The target was a type II toxin-antitoxin system HicA family toxin from Nitrosomonadales: MKYCSCKEINALVKALVREGWSFCRGGKHGKLLEPSGKIVLTVPSSPSDHRAFLNFKRDVRHVLSSLAM

The starting binder was a nanobody, numbered here sequentially along its chain: EVQLVESGGGLVQPGGSLRLSCAASGRTDSILRDGWFRQAPGKGRELVASIVILVDLIYYPDSVEGRFTISRDNAKRMVYLQMNSLRAEDTAVYYCAASPRLTNLFDFDYWGQGTQVTVSS

This is the structural model for those sequences.
């Protein structure tokens, strides 16, 4: 399933969904929800801006760090 | 299925350096995390380095921070652990580990057989 036109973002979202995260599309952007419901990430649908990719990657990095606790 | 084989262990003097290598074979394109663990005699297995590949998240415990460095050569399917400023307490069997899962950062699915590192004068 394609969640984003950016290949790297799509790979990250796919991996999280396989591990039980939920994806829902509301309005302009998709939402990615952590299974316990504590964390929600906004997924760019078609980021032409490299900054949007870097921001999403940073957000995933922070979430993964916090869940290691 | 992924198979992991460590190499590079041996005997080294305190203050010395050693580089461990981990060769991966099989379905290695599915791997999303790599790690290095160690186990000293009579002790539990301890994580000493990990990396989450897609987001470049690297973790080291305080006991090795600044002395150990995890790295990857993606083209060769190799993972490395550079160990500097080695101490007697670093003596252990070292294991490489890999996982196709992005979460559960300290839990790994595939393991090598281990390589002995001995730090002794």
């Amino acid at each position: 399933m394609k969640y984003c036109s950016c290949k790297e973002i799509n790979a990250l979202v796919k991996a999280l969904v396989r591990e039980g995260w939920s994806f829902c599309r509301g309005g302009k952007h998709g939402k990615l929800l952590e299974p316990s419901g504590k964390i929600v990430l906004t997924v760019p649908s078609s980021p032409s801006d490299h900054r949007a990719f870097l921001n999403f990657k940073r957000d995933v990095r922070h979430v993964l760090s916090s869940l290691a606790m | 299925e992924v198979q992991l084989v460590e190499s590079g262990g041996g005997l080294v003097q305190p203050g010395g350096s050693l580089r461990l290598s981990c060769a991966a074979s099989g379905r290695t394109d599915s791997i999303l995390r790599d790690g290095w663990f160690r186990q000293a005699p009579g002790k539990g297995r301890e994580l000493v380095a990990s990396i989450v590949i897609l987001v470049d998240l690297i973790y080291y415990p305080d006991s090795v921070e600044g002395r150990f460095t995890i790295s990857r050569d993606n083209a060769k399917r190799m993972v490395y652990l550079q160990m500097n400023s080695l101490r007697a307490e670093d003596t252990a069997v070292y294991y490489c580990a890999a996982s196709p899962r992005l979460t559960n950062l300290f839990d790994f699915d595939y393991w090598g057989q281990g390589t002995q590192v001995t730090v002794s004068s």

Every structure and binding outcome below comes from computation rather than from experiment.

## Design 1: Position 106

The first change was phenylalanine 106 to isoleucine, in the binder's CDR3 loop. The starting nanobody could not be placed reliably on the target, so Phe106 had no known partners. The Ile106 form was predicted to grip the target less tightly. Its placement was also uncertain, leaving no contacts to explain the drop, and the starting sequence remained the parent.

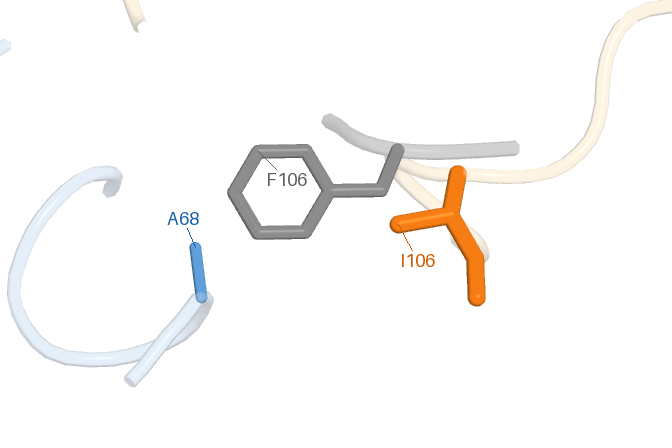
Phenylalanine 106 to isoleucine near the target's Ala68, with the old side chain gray, the new one orange and target residues blue. Each close-up shows one of several predicted models, with close polar atoms joined by dashes; the text goes by what most predictions agree on, which may be fewer bonds.

## Design 2: Positions 52, 102, 105 and 106

This design combined valine 52 to threonine in CDR2 with leucine 102 to glycine, leucine 105 to isoleucine and phenylalanine 106 to lysine in CDR3. None had established contacts. Due to these changes, the modelled interaction was undermined, and they were dropped. Losing hydrophobic surface may have hurt, but no dependable pose emerged to show it.

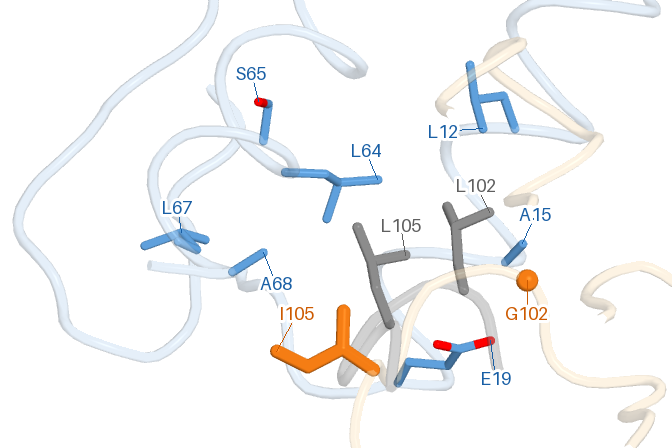
Leucine 102 to glycine and leucine 105 to isoleucine, with target residues including Leu12, Glu19 and Leu64.

## Design 3: Positions 54 and 100 to 102

Leucine 54 to isoleucine in CDR2 accompanied proline 100 to leucine, arginine 101 to glutamate and leucine 102 to proline in CDR3, all without known partners. This binder was predicted to underperform the parent sequence, which was retained. Moving a proline and reversing a charge could reshape CDR3, though the binding mode remained unresolved.

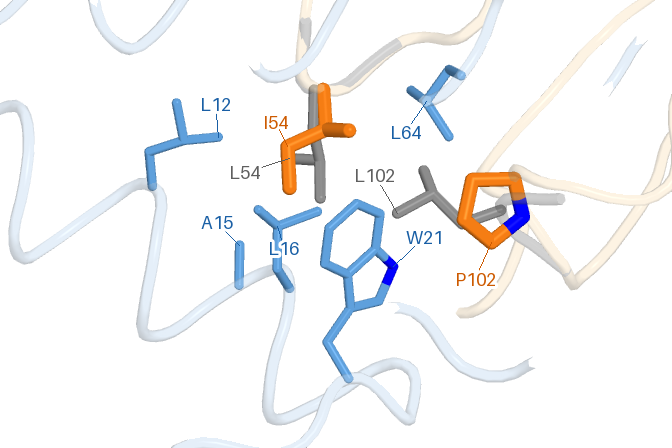
Leucine 102 to proline and leucine 54 to isoleucine near the target's Leu12, Leu16 and Trp21, with the old binder laid onto the new pose.

## Design 4: Positions 52, 54 and 102

Next came valine 52 to threonine, leucine 54 to glycine and leucine 102 to isoleucine, again with no trustworthy contacts beforehand. This form was expected to grip the target about as tightly as the parent sequence, and it was not adopted. With neither placed convincingly, the tie said little about these positions.

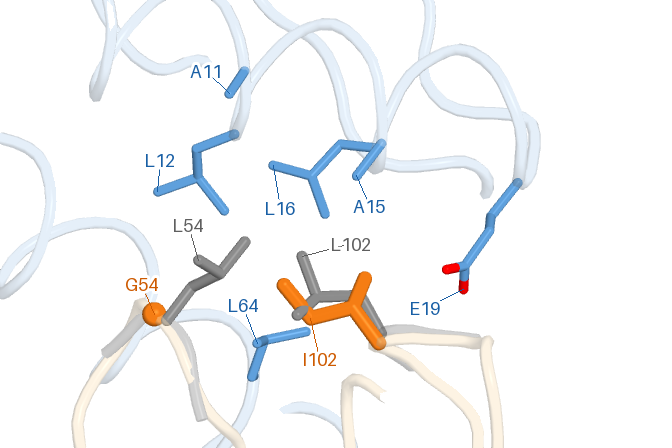
Leucine 102 to isoleucine and leucine 54 to glycine, near the target's Leu12, Ala15 and Leu16.

## Design 5: Positions 57, 105 and 106

Leucine 57 to phenylalanine in CDR2 was paired with leucine 105 to tyrosine and phenylalanine 106 to leucine in CDR3. The old residues' partners were unknown. These changes undermined the computed interaction and were discarded. Rearranging the aromatic side chains produced no settled pose, so the cause was unclear.

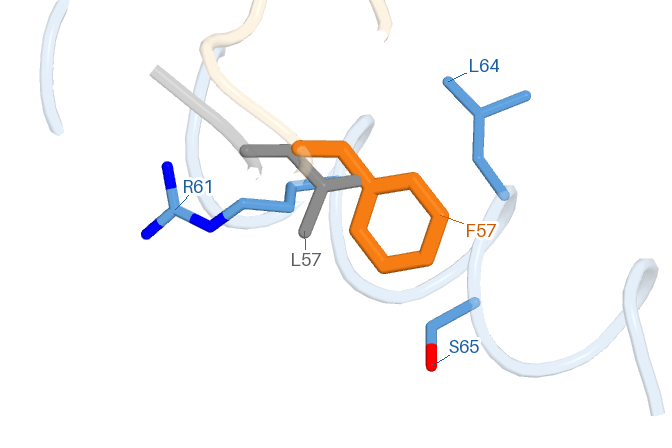
Leucine 57 to phenylalanine beside the target's Arg61, Leu64 and Ser65.

## Design 6: Position 106

Phenylalanine 106 to aspartate replaced a ring of unknown role with a small acid. The binder with Asp106 underperformed the parent sequence in the prediction and was set aside. There was still no reliable interface, but since isoleucine had also fared worse, the ring may have been useful here.

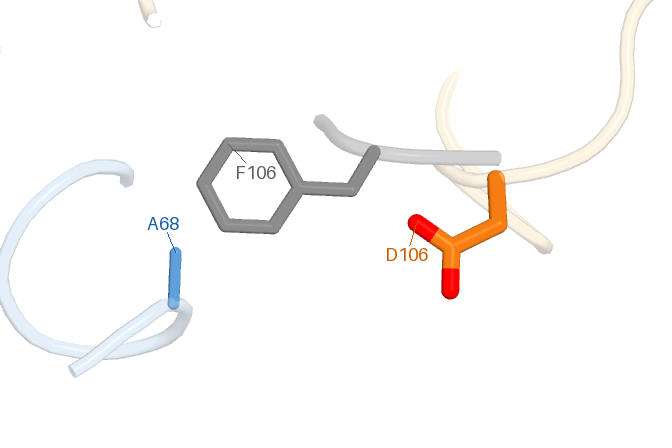
Phenylalanine 106 to aspartate near the target's Ala68.

## Design 7: Positions 57 and 105

The changes were leucine 57 to tyrosine and leucine 105 to arginine, neither leucine having any established contact. The Tyr57 and Arg105 form was predicted to grip the target more tightly, and it became the parent sequence.

A credible pose appeared. Tyr57 lay against the target's helical residues Arg61, Leu64 and Ser65. Arg105 rested on the target's Ala68 and Met69, making a backbone-to-backbone hydrogen bond with Ala68. Tyrosine's ring and hydroxyl plausibly suited that partly greasy, partly polar stretch of helix, although the two changes could not be credited separately.

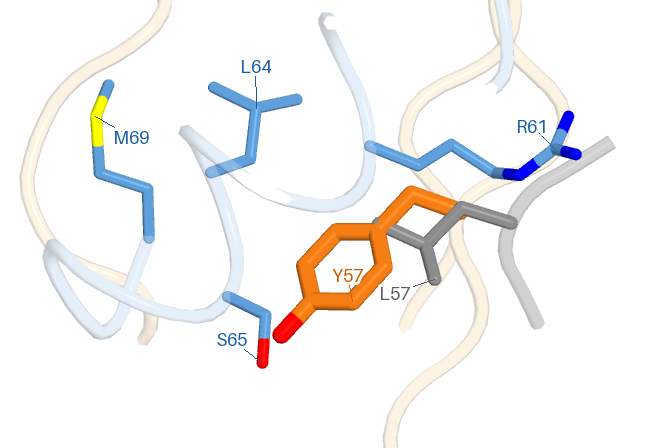
Leucine 57 to tyrosine beside the target's Arg61, Leu64, Ser65 and Met69.

## Design 8: Positions 32, 57 and 103

This design made leucine 32 to methionine in CDR1, tyrosine 57 to methionine and threonine 103 to asparagine. On the target, Leu32 had leaned on Glu19, Tyr57 had covered Arg61, Leu64 and Ser65, and Thr103 had grazed Met69. The modelled interaction was severely undermined, and the changes were rejected. The pose became unreliable. Losing the tyrosine ring was a likely contributor, though not an isolated one.

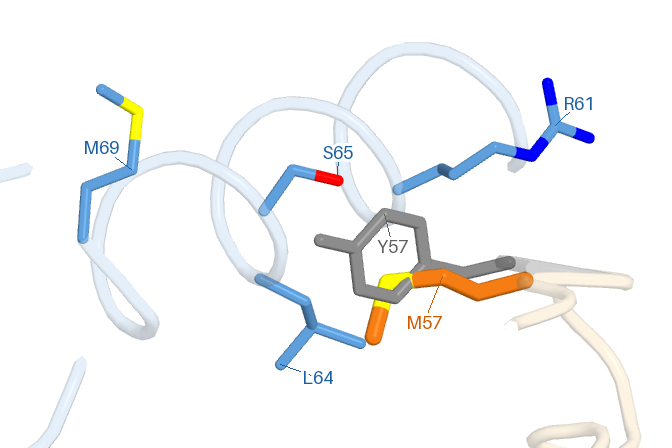
Tyrosine 57 to methionine, with the target's Arg61, Leu64 and Ser65.

## Design 9: Position 104

Asparagine 104 to glycine removed a CDR3 side chain that had only brushed the target's Ala68 and Met69. The binder with Gly104 was predicted to fall far short of the parent sequence, which stayed in place. No clear pose survived. Such faint contacts did not explain so large a loss; added flexibility may have unsettled the loop in this particular sequence.

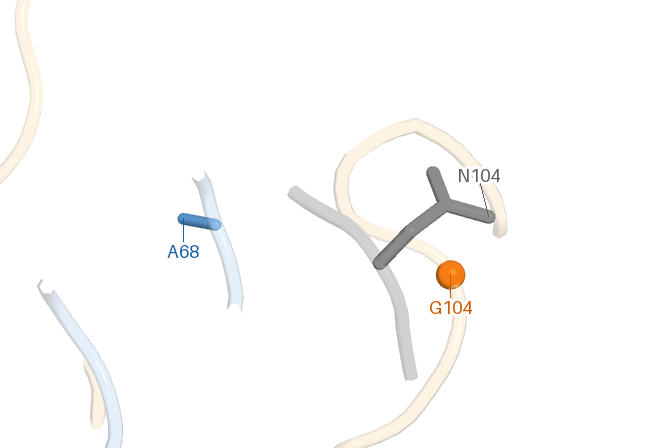
Asparagine 104 to glycine near the target's Ala68.

## Design 10: Positions 54, 104 and 107

Here leucine 54 to alanine came with asparagine 104 to glycine and aspartate 107 to valine. Leu54 had sat against the target's Leu12, Asn104 had brushed its Ala68 and Met69, and Asp107 had no lasting contact. This form gripped the target more tightly in the model and became the parent sequence.

Ala54 only skimmed the target's Leu12 and Lys57, Gly104 skimmed its Met69, and Val107 had no steady partner. Elsewhere, binder Leu102 shifted its packing from the target's Glu19 to Leu12 and Leu16, while binder Arg101 took over from Leu32 against Glu19. A smaller residue 54 may have let Leu102 reach this hydrophobic patch. Whatever the cause, a glycine that had been costly alone was tolerated in this company.

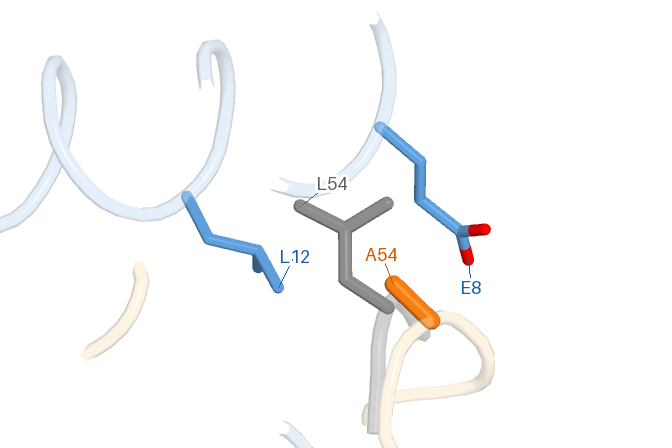
Leucine 54 to alanine near the target's Glu8 and Leu12, with the old binder laid onto the new pose.

## Design 11: Positions 32, 55, 102 and 105

The changes were leucine 32 to isoleucine, valine 55 to isoleucine, leucine 102 to asparagine and arginine 105 to tyrosine. Leu32 had grazed the target's Ala15. Val55 in CDR2 had nestled among the target's Leu12, Lys57, Val60 and Arg61, with a backbone hydrogen bond to Arg61. Leu102 had covered the target's Leu12 and Leu16, with a backbone hydrogen bond to Glu19, and Arg105 had rested on its Ala68 and Met69.

Together, the changes sharply undermined the predicted interaction and were abandoned. The binder could no longer be placed with confidence. Polar asparagine facing the target's leucines was one plausible culprit.

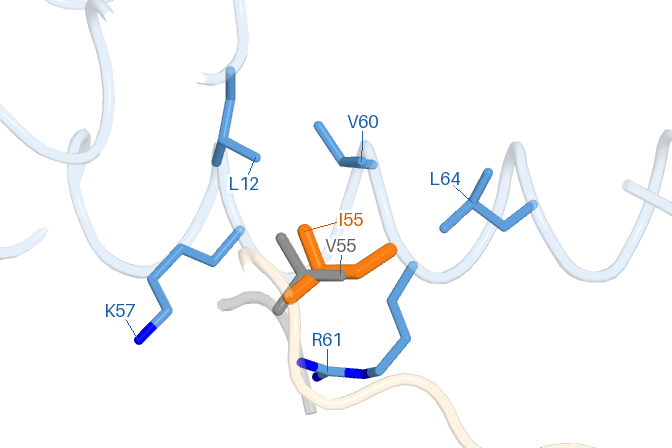
Valine 55 to isoleucine near the target's Leu12, Val60 and Arg61, with the variant laid onto the earlier design's pose.

## Design 12: Position 105

Arginine 105 to isoleucine altered the residue lying on the target's Ala68 and Met69. The binder with Ile105 roughly matched the parent sequence in predicted binding, and arginine was kept. Ile105 met the target's Leu64, Leu67 and Ala68, while binder Tyr59 also reached Ala68. Hydrophobic packing apparently served as well here, suggesting that the positive charge was dispensable.

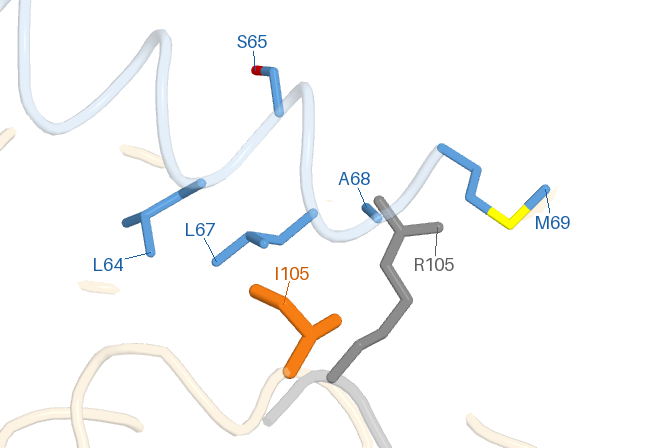
Isoleucine replacing arginine 105, with the target's Leu64, Leu67, Ala68 and Met69.

## Design 13: Position 102

Leucine 102 to arginine replaced the residue that packed against the target's Leu12 and Leu16 and bonded through its backbone to Glu19. The Arg102 form was predicted to grip the target far less tightly and was not kept. Its pose was uncertain. Despite the nearby glutamate, a long, charged side chain probably could not substitute for leucine on that nonpolar patch.

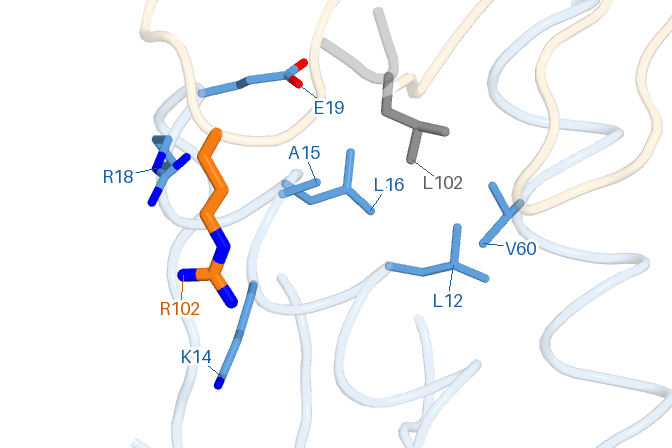
Leucine 102 to arginine near the target's Leu12, Leu16 and Glu19, with the variant laid onto the earlier design's pose.

## Design 14: Position 55

Valine 55 to leucine lengthened the side chain sitting among the target's Leu12, Lys57, Val60 and Arg61. Due to this change, the computed interaction was reinforced, giving a new parent sequence.

Leu55 stopped packing against the target's Arg61 but kept the backbone hydrogen bond to it and the other contacts. Binder Thr103 also replaced Val52 against the target's Leu64. Leucine's longer reach probably filled the space by the target's Leu12 and Val60 more snugly.

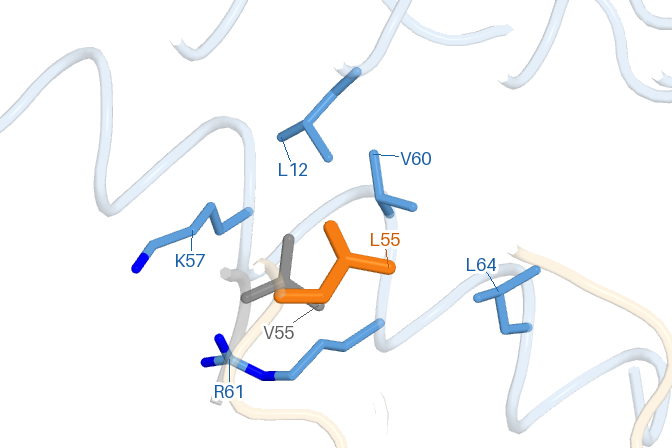
Valine 55 to leucine among the target's Leu12, Lys57, Val60 and Arg61.

## Design 15: Position 34

Aspartate 34 to tyrosine changed a CDR1 residue with no consistent target contact. The binder with Tyr34 was expected to underperform the parent sequence, so aspartate stayed. Tyrosine found no partner either, and the contacts offered no explanation; the ring may have crowded the binder's own loops.

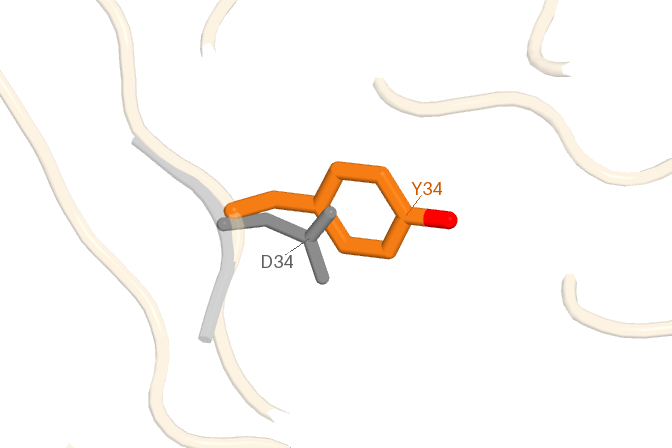
Aspartate 34 to tyrosine, with no target residue close enough to draw.

## Design 16: Positions 54, 55, 57 and 58

CDR2 received alanine 54 to leucine, leucine 55 to valine, tyrosine 57 to lysine and isoleucine 58 to leucine. On the target, Ala54 had skimmed Leu12 and Lys57, Leu55 had engaged Leu12, Lys57, Val60 and Arg61, and Tyr57 had covered Arg61, Leu64 and Ser65. Ile58 had no regular partner.

This form gripped the target far less tightly in the model, lacked a reliable pose and was discarded. Besides undoing the Leu55 gain, it put a positive charge where the ring had met the target's Arg61, possibly causing repulsion.

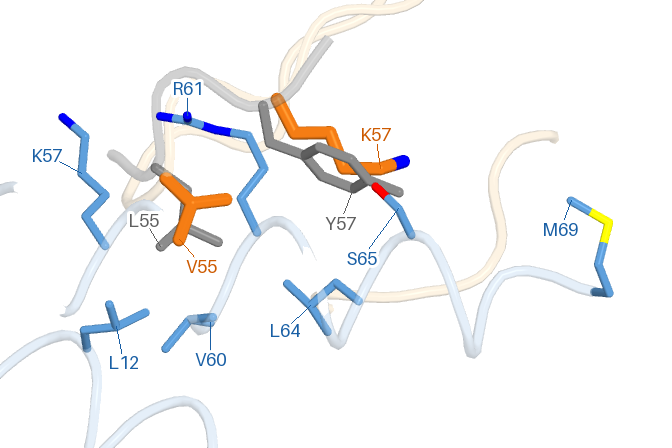
Leucine 55 to valine and tyrosine 57 to lysine, near the target's Leu12, Val60, Arg61 and Leu64.

## Design 17: Positions 55, 57 and 104

Leucine 55 to valine, tyrosine 57 to leucine and glycine 104 to asparagine restored three starting residues. Leu55 had packed by the target's Leu12, Lys57 and Val60, Tyr57 by its Arg61, Leu64 and Ser65, and Gly104 had grazed its Met69. The predicted interaction was badly undermined, and the parent sequence stood.

Val55 resumed its earlier contacts and Leu57 touched the same residues as tyrosine. Asn104 had no steady partner, and binder Thr103 lost its packing on the target's Leu64. With so much retained, the difference probably lay in how well the side chains fitted.

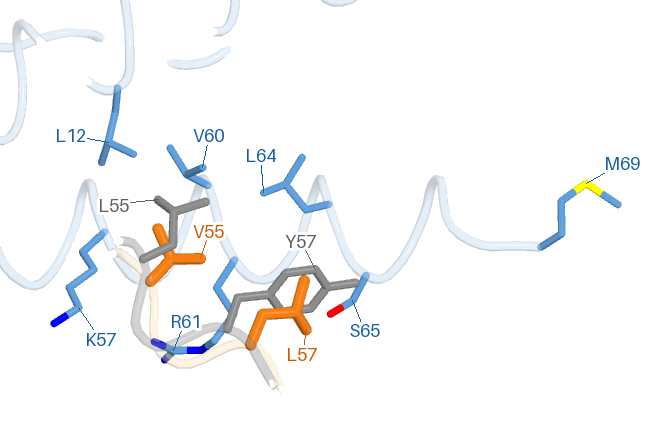
Leucine 55 to valine and tyrosine 57 to leucine, with the target's Leu12, Arg61, Leu64 and Ser65.

## Design 18: Position 108

Phenylalanine 108 to tyrosine added a hydroxyl to a CDR3 residue that did not steadily touch the target. The binder with Tyr108 underperformed the parent sequence in the prediction and was passed over. It gained no contact at that position, so any effect was presumably indirect.

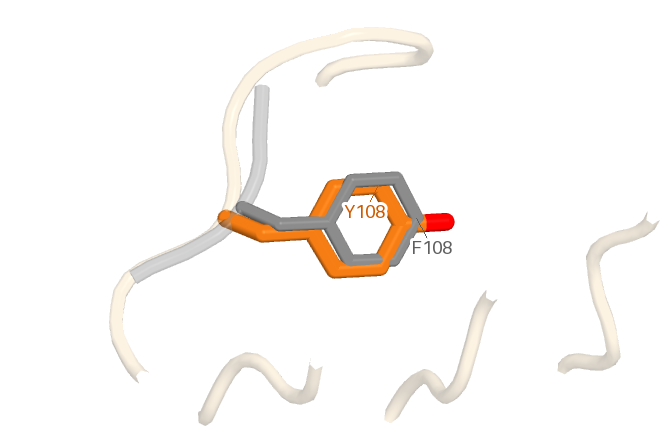
Phenylalanine 108 to tyrosine, with no target residue within drawing range.

## Design 19: Positions 32, 52, 106 and 108

This design combined leucine 32 to glycine, valine 52 to threonine, phenylalanine 106 to tyrosine and phenylalanine 108 to tyrosine. Leu32 had brushed the target's Ala15 and Arg18, and the others had no lasting contacts. This form was predicted to grip the target more tightly, and all four changes were kept.

None of the new residues steadily touched the target, so contacts did not account for the gain. The combination may have helped the loops settle, even though Tyr108 alone had been unfavorable.

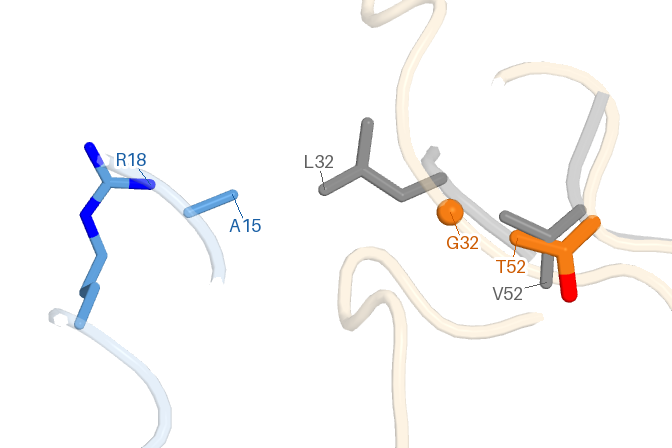
Leucine 32 to glycine and valine 52 to threonine, with the target's Ala15 and Arg18.

## What the predictions favor

Design 19 was the best overall, with a confident interface and far stronger predicted binding than the start: EVQLVESGGGLVQPGGSLRLSCAASGRTDSIGRDGWFRQAPGKGRELVASITIALDYIYYPDSVEGRFTISRDNAKRMVYLQMNSLRAEDTAVYYCAASPRLTGRYVYDYWGQGTQVTVSS

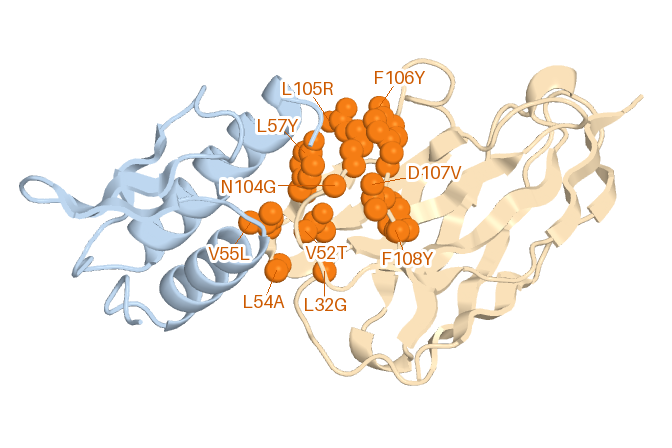
The final complex, with the target pale blue, the binder pale orange and side chains that differ from the start as orange spheres.

The predictions favor leucines at binder positions 55 and 102, covering the nonpolar faces of the target's helices. Leu55 met the target's Leu12, Lys57 and Val60, and Leu102 met its Leu12, Ala15 and Leu16. Tyrosine at 57, across the target's Arg61, Leu64 and Ser65, featured in every improved design. Position 105 was more forgiving, accepting arginine or isoleucine beside the target's Ala68.

Polar contacts completed the modelled interface. Binder Asp56 formed a salt bridge with the target's Lys57, and the Leu55 backbone bonded to its Arg61. The target's Glu19 took hydrogen bonds from the Leu102 backbone and from Thr103, with binder Arg101 packed alongside. Thr103 also rested on the target's Leu64 and Met69. These contacts look worth preserving, though Asp56, Arg101 and Thr103 were never tested singly.

The predictions argue against arginine at 102, shortening Leu55 to valine and putting tyrosine at 34. Less directly, they discourage polar asparagine at 102 and replacing Tyr57. Alanine at 54, glycine at 104 and tyrosine at 108 are favored only in the combinations that carried them, since the last two each weakened predicted binding when introduced alone.